The target is a DUF4177 domain-containing protein from Bacillaceae, and the sequence used here may be just one domain of it. The site lies mostly on beta strands, where hydrophobic and polar side chains mingle.

Target sequence: MGYHKAKEVIIMEYNTILLPVADSKKNTAQIGDTLNEMAKEGWELITLEAQQSYGGTDGNLAVFKRNT

Starting minibinder sequence: MSPAMREVYERVSRIGANGLAETLNSADFSASDRALEALLQRFLDSLQRSAEELIAKYPLTDDDKRRLRILVERFKGRLRIIFWTDVRAAKAS

The two are predicted to dock like this:
């Protein structure tokens, strides 16, 4: 009896969204809505990277992963 | 962030996300760490070239270009962390 240990046939996908700074109730709600919509589509948030280049922030880069 | 700078960074982030997926989906996780690092470095170099092509196409100030290059370096560092996290998780399963 033999079986082929199949290489996992999983297609990894990544996605990114630049989220607004969480500095208002409107922005915080928008962040939550976006994260919930991504979760409904099967996306897992992997990391949230602050966009700091000089003296400020332009929001946060969200990186999502999904196995299909 | 200026609109042009934002557009470039969003495009770079999509290229990076898609390229990371392609790199991991094609990788032989049983390969040596040295071989996997070489694969990762080829991907990151390709991403860097794509970023520079985009920077050249958009109406960016010299300051915008410097800022974008900093952001791209940080993003490449993050992609490196994700790559090795996924590889090590797959090996541990």
């Amino acid at each position: 009896m033999g079986y082929h240990k199949a290489k996992e046939v999983i297609i990894m996908e990544y996605n990114t969204i630049l989220l607004p700074v969480a500095d208002s109730k409107k922005n915080t709600a928008q962040i939550g809505d976006t994260l919930n919509e991504m979760a409904k589509e099967g996306w897992e948030l992997i990391t949230l990277e602050a966009q700091q280049s000089y003296g400020g922030t332009d929001g946060n880069l969200a990186v999502f992963k999904r196995n299909t | 962030m200026s609109p042009a700078m934002r557009e470039v960074y969003e495009r770079v982030s999509r290229i990076g996300a898609n390229g990371l997926a392609e790199t991991l989906n094609s990788a032989d996780f049983s390969a040596s760490d040295r071989a996997l690092e070489a694969l990762l470095q080829r991907f990151l170099d390709s991403l860097q070239r794509s970023a520079e092509e985009l920077i050249a196409k958009y109406p960016l100030t010299d300051d915008d270009k410097r800022r974008l290059r900093i952001l791209v370096e940080r993003f490449k560092g993050r992609l490196r962390i994700i790559f090795w996290t996924d590889v090590r998780a797959a090996k541990a399963s």

The binder's first helix lies along target I11 to L18, while its third runs from target Y54 across to K65. All structures and outcomes here are computed, and none has been checked by experiment. Substitutions are always in the binder, and each variant is compared with the parent sequence, the best design up to that point.

The first variant changes A to V at position 21 and R to Y at position 67. A21 only grazes target M12, E13 and Y14, while R67 rests against target S53 and Y54. The calculation strongly disfavors the pair and finds no reliable binding arrangement. Valine may crowd the strand, but either substitution could be responsible.

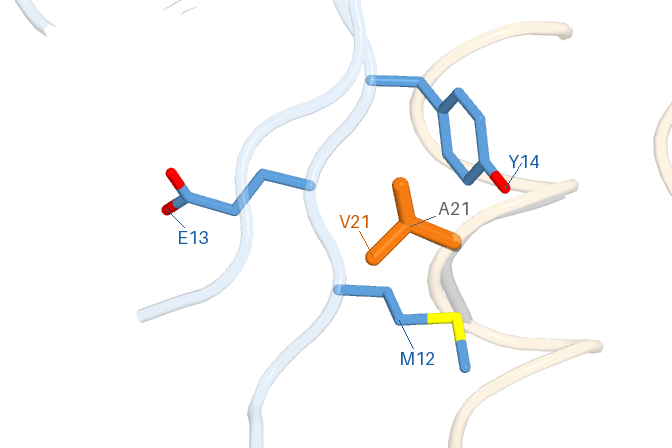
A to V at position 21, laid onto the parent's pose near target M12, E13 and Y14, with the old side chain gray, the new one orange and the target blue. In every panel, a dashed line is a polar contact in that particular model; the description keeps to bonds found in a majority of the models.

Next is D to E at position 86, where the third helix's aspartate hydrogen-bonds to target Y14 and forms a salt bridge with target K65. This is predicted to be advantageous and is carried forward. Glutamate keeps both interactions and also lies against K65, probably thanks to its extra methylene.

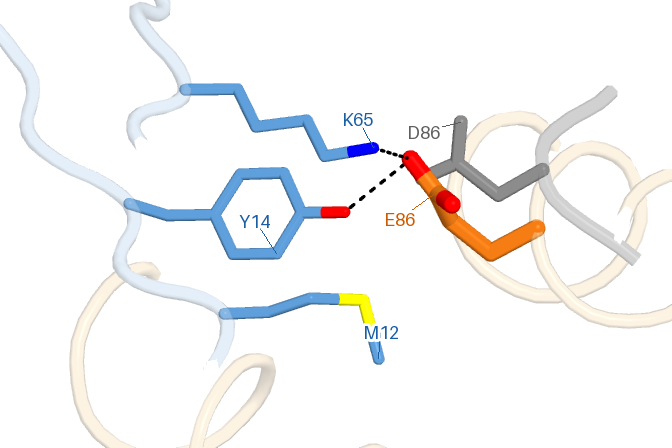
D to E at position 86, with target M12, Y14 and K65.

R to K at position 6 comes with E to K at position 86. R6 leans on target L18, and E86 engages target Y14 and K65. By the model, this variant is far less likely to bind, and it has no dependable pose. Repulsion between the new K86 and target K65 is a plausible cause, though the change at 6 may contribute.

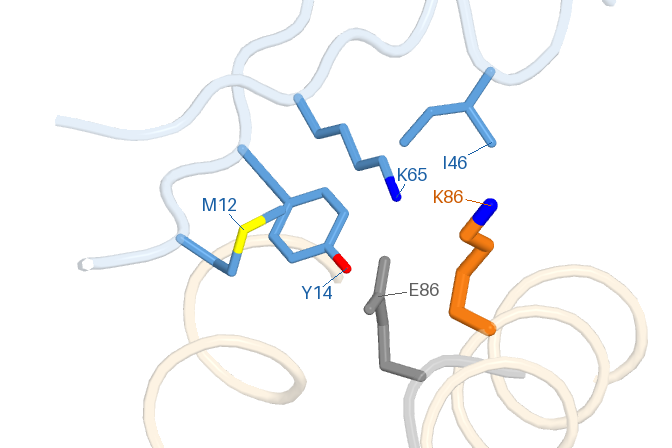
E to K at position 86, with target M12, Y14, I46 and K65.

Now take G to R at position 77 and R to L at position 78. G77 has no lasting target contact, whereas R78 touches target T47 and pairs with target E49. The calculation favors this variant, which becomes the parent sequence. L78 still covers T47 but gives up the salt bridge, and R77 finds no steady partner. The contacts do not explain the gain, although replacing glycine often stabilizes a helix.

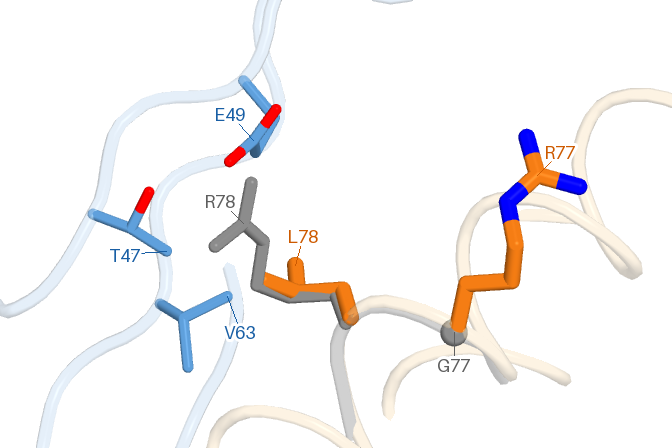
R to L at position 78 and G to R at position 77, with target T47, E49 and V63.

S to Y at position 13 replaces a first-helix serine that touches and hydrogen-bonds to target T16. The substitution is predicted to be very damaging. Tyrosine contacts target T16 and L61 and hydrogen-bonds to target Q51, but the bond to T16 disappears, and binder M1 and R6 leave target L18. The ring may be displacing the start of the helix.

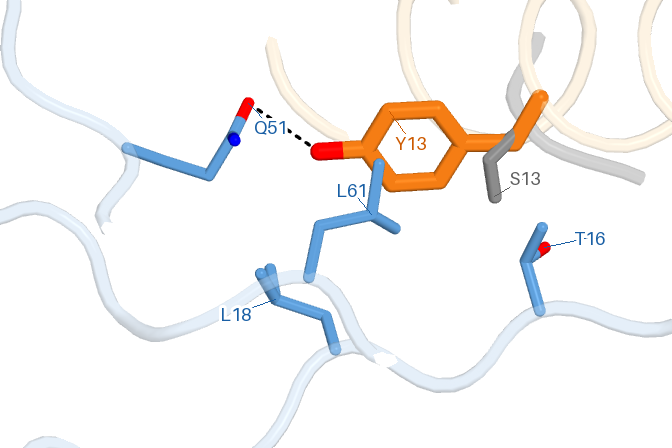
S to Y at position 13, with target T16, L18, Q51 and L61.

Consider L to K at position 39 with R to Q at position 74. L39, in the second helix, is off the interface, while R74 hydrogen-bonds to the backbone of target A50 and Q52. The model rates this variant more likely to bind, so both substitutions stay. Q74 keeps only the Q52 bond, and K39 makes no steady contact. A neutral amide evidently can serve this backbone, but the source of the gain is unclear.

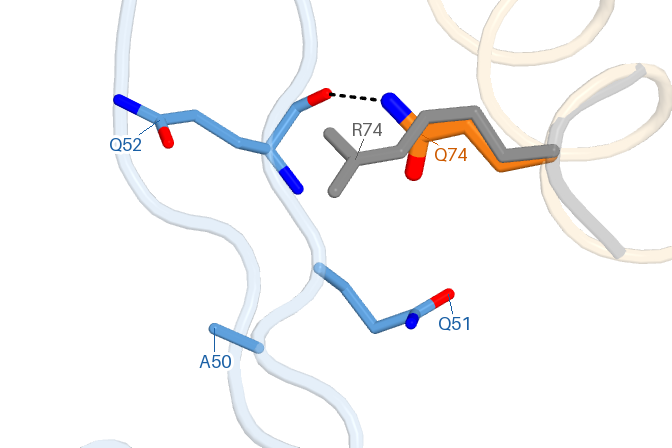
R to Q at position 74, with target A50, Q51 and Q52.

S to Y at position 13 returns with I to V at position 70. S13 bonds to target T16, and I70 sits against target S53. The pair is disfavored by the calculation. Y13 reaches target Q51 and L61, while V70 only brushes target Q52 and S53. Binder Y9 takes over target L18 from M1 and R6, and binder A17 loses target N15, again suggesting a shifted helix.

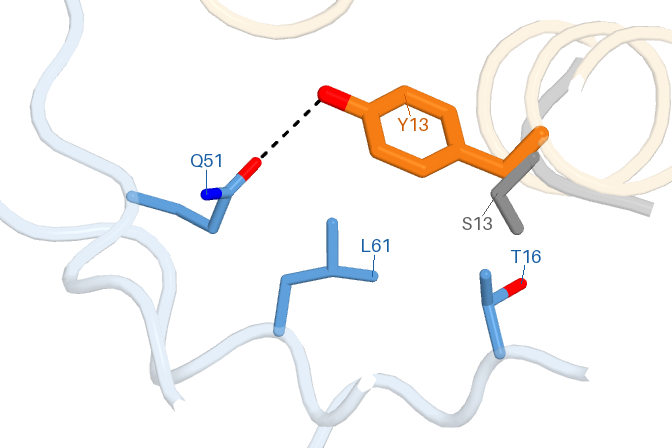
S to Y at position 13, with target T16, Q51 and L61.

S to Y at position 13 is then made alone in the current parent, again replacing the serine at target T16. The model finds binding much less likely. Y13 meets target T16, Q51 and L61, but binder Y9 again replaces M1 and R6 on target L18, and M1 also leaves target D58. These losses seem to outweigh the ring's new contacts.

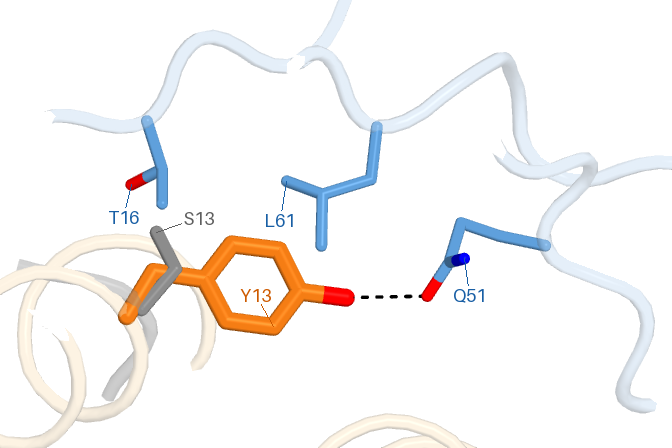
S to Y at position 13, with target T16, Q51 and L61.

Another variant makes A to D at positions 17 and 21. A17 fits against target Y14 and N15, and A21 skims target M12 to Y14. Severe damage is predicted, with no trustworthy pose. Carboxylates this close to the strand would probably be costly to bury, and target E13 may repel them.

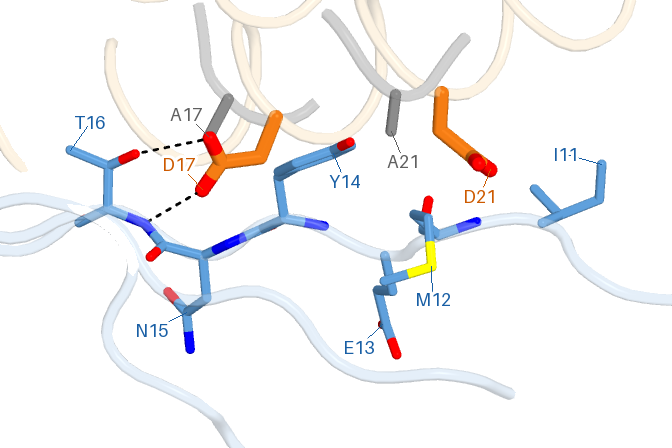
A to D at positions 17 and 21, with target I11 through T16.

S to Y at position 13 is next paired with D to E at position 64. S13 bonds to target T16, while D64 has no regular partner on the target. The calculation heavily disfavors the combination. E64 stays out of contact and the first helix rearranges as it does with Y13 alone, pointing to the tyrosine as the cause.

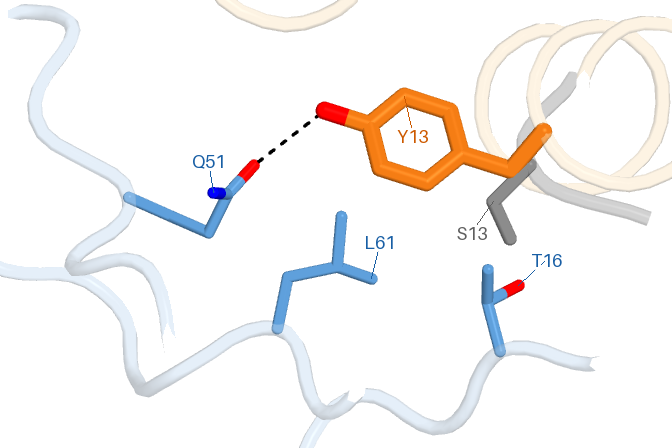
S to Y at position 13, with target T16, Q51 and L61.

Now Y to L at position 9, S to Y at position 13 and L to Y at position 71 come together. Y9 touches and hydrogen-bonds to target Q51, S13 bonds to target T16, and L71 lies against target Q51 and S53. This variant is favored by the calculation and becomes the parent sequence.

L9 makes only glancing contact with target L18. Y13 spreads over target T16, L18 and L61 and takes on the Q51 hydrogen bond, while binder M1 and R6 stay on L18. Y71 lies along target Q51, Q52, S53 and D58, hydrogen-bonding to S53, D58 and the Q51 backbone. Tyrosines at 9 and 13, one helical turn apart, may have competed for space, so shrinking one could admit the other. Y71 plausibly suits its polar patch by offering both a ring and a hydroxyl. No variant isolates these contributions.

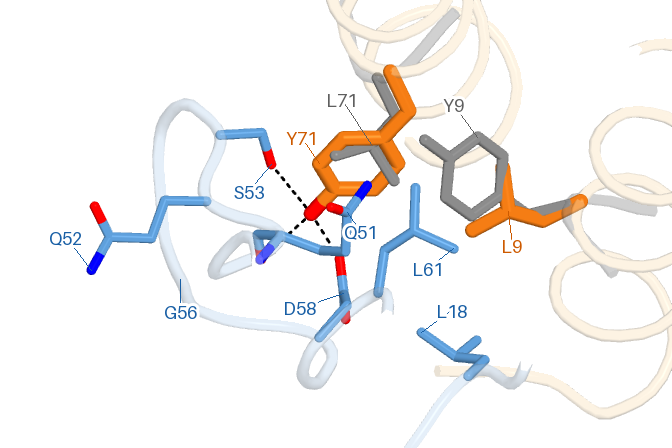
L to Y at position 71 and Y to L at position 9, with target L18, Q51, Q52, S53, D58 and L61.

A to E at position 56 accompanies I to V at position 70. A56 is away from the interface, and I70 touches target S53. Both are predicted to be tolerated, without gain, so the parent stands. E56 makes no steady contact, V70 grazes target Q52 and S53, and binder R67 loses a hydrogen bond to S53, apparently at little cost.

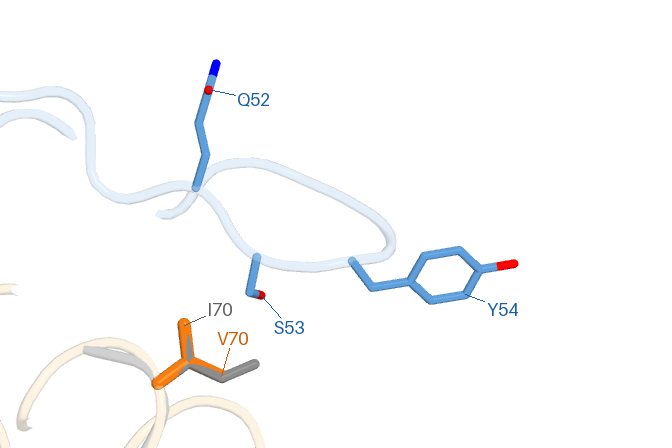
I to V at position 70, with target Q52, S53 and Y54.

E to L at position 86 replaces the glutamate that contacts target M12, hydrogen-bonds to Y14 and pairs with K65. By the model, binding becomes far less likely. Leucine hardly reaches those residues, and new contacts from binder R66 and R67 to target Y54 do not compensate. Taken with the aspartate and lysine variants, this suggests the position needs a carboxylate.

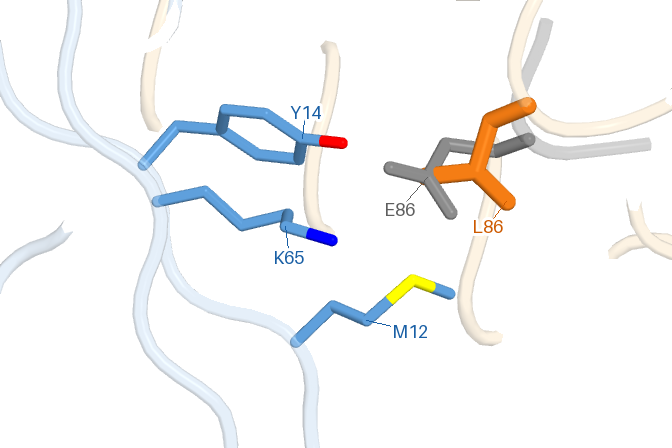
E to L at position 86, with target M12, Y14 and K65.

I to V at position 70 is also made alone, shortening the side chain against target S53. The calculation is essentially indifferent, and isoleucine is retained. Valine only skims target Q52 and S53, so the lost contact is probably peripheral.

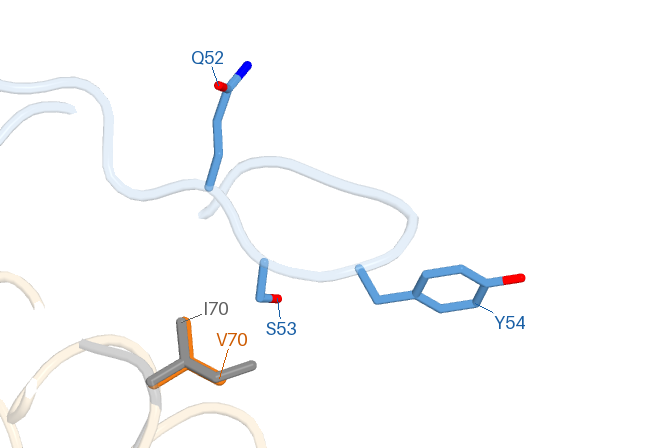
I to V at position 70, with target Q52, S53 and Y54.

The next variant has M to R at position 1, R to I at position 67 and I to W at position 82. M1 touches target L18 and D58, R67 bonds to target S53 and pairs with D58, and I82 nestles against target Y14 and I46. The set is predicted to be highly damaging. R1 gains a salt bridge to D58 but leaves L18, I67 touches S53 and Y54 without polar bonds, and W82 loses Y14. Binder Y71 also loses its S53 hydrogen bond. Any of these losses could matter.

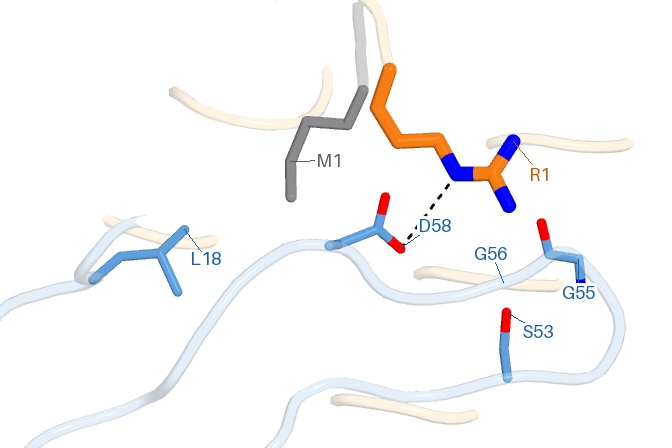
M to R at position 1, with target L18, S53, G55, G56 and D58.

A to S at position 27, in a loop without steady target contact, is combined with I to V at position 70, beside target S53. Predicted binding is about unchanged, and neither is adopted. S27 stays clear of the target and V70 again just brushes it, consistent with minor roles.

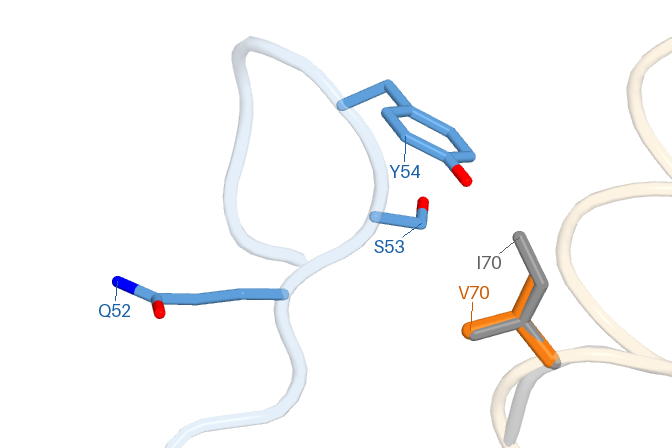
I to V at position 70, with target Q52, S53 and Y54.

I to K at position 70 comes with F to I at position 75. I70 contacts target S53, and F75 covers target L61. The calculation strongly disfavors this variant. K70 grazes target Q52, I75 scarcely reaches L61, and the first helix loses contacts with target N15 and L18, although binder R77 gains a salt bridge to target E49. Since valine is tolerated at 70, losing the ring at 75 is the likelier cause, but lysine may share the blame.

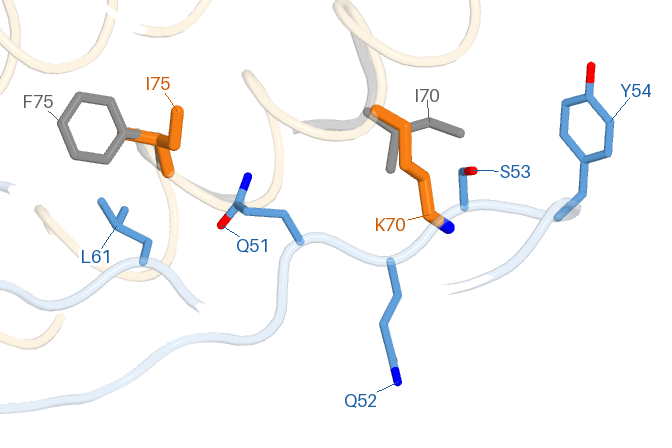
I to K at position 70 and F to I at position 75, with target Q51, Q52, S53 and L61.

A to S at position 17 is paired with L to M at position 20. Both original residues lie against target Y14, and A17 also touches target N15. The model judges this variant much less likely to bind. S17 and M20 keep the same partners, so the contacts leave the drop unexplained.

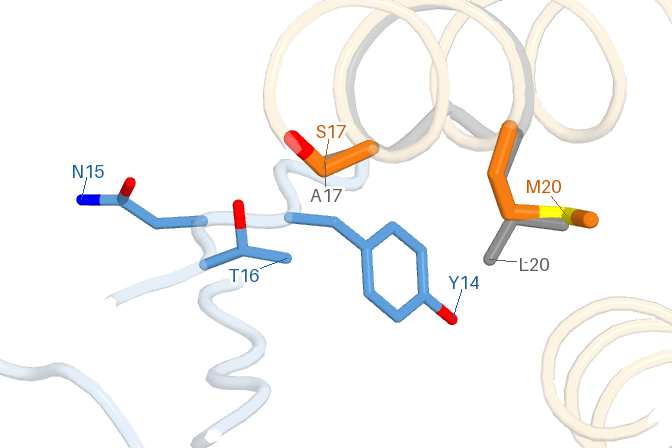
A to S at position 17 and L to M at position 20, with target Y14, N15 and T16.

The best design overall is therefore the parent sequence carrying L9, Y13, K39, Y71, Q74, R77, L78 and E86. Its interface is modelled with confidence, and it is predicted to be far more likely to bind than the starting design.

Final sequence: MSPAMREVLERVYRIGANGLAETLNSADFSASDRALEAKLQRFLDSLQRSAEELIAKYPLTDDDKRRLRIYVEQFKRLLRIIFWTEVRAAKAS

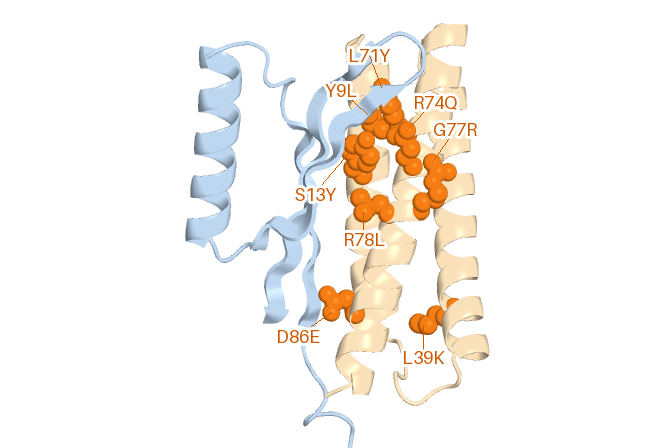
The final complex, with the target pale blue, the binder pale orange and side chains that differ from the start as orange spheres.

For this target, the predictions most clearly favor an acid at binder position 86, preferably glutamate, facing target Y14 and K65. They favor tyrosine at 71 against the target's Q51 to D58 stretch and tyrosine at 13 over target T16, L18 and L61, as a set with leucine at 9. Binder R67 and Q74 supply polar partners for target S53, D58 and the Q52 backbone.

Around these, the favored design keeps hydrophobic side chains: binder L20, L24 and I82 on target Y14, F75 on target L61, L78 on target T47, and M1 on target L18. Alanines at 17 and 21 appear to suit the close approach to the strand, though evidence for these supporting positions comes at most from combined substitutions. Position 70 accepts isoleucine or valine. The predictions argue against tyrosines at both 9 and 13, aspartates at 17 and 21 together, and a hydrophobic or positive side chain at 86.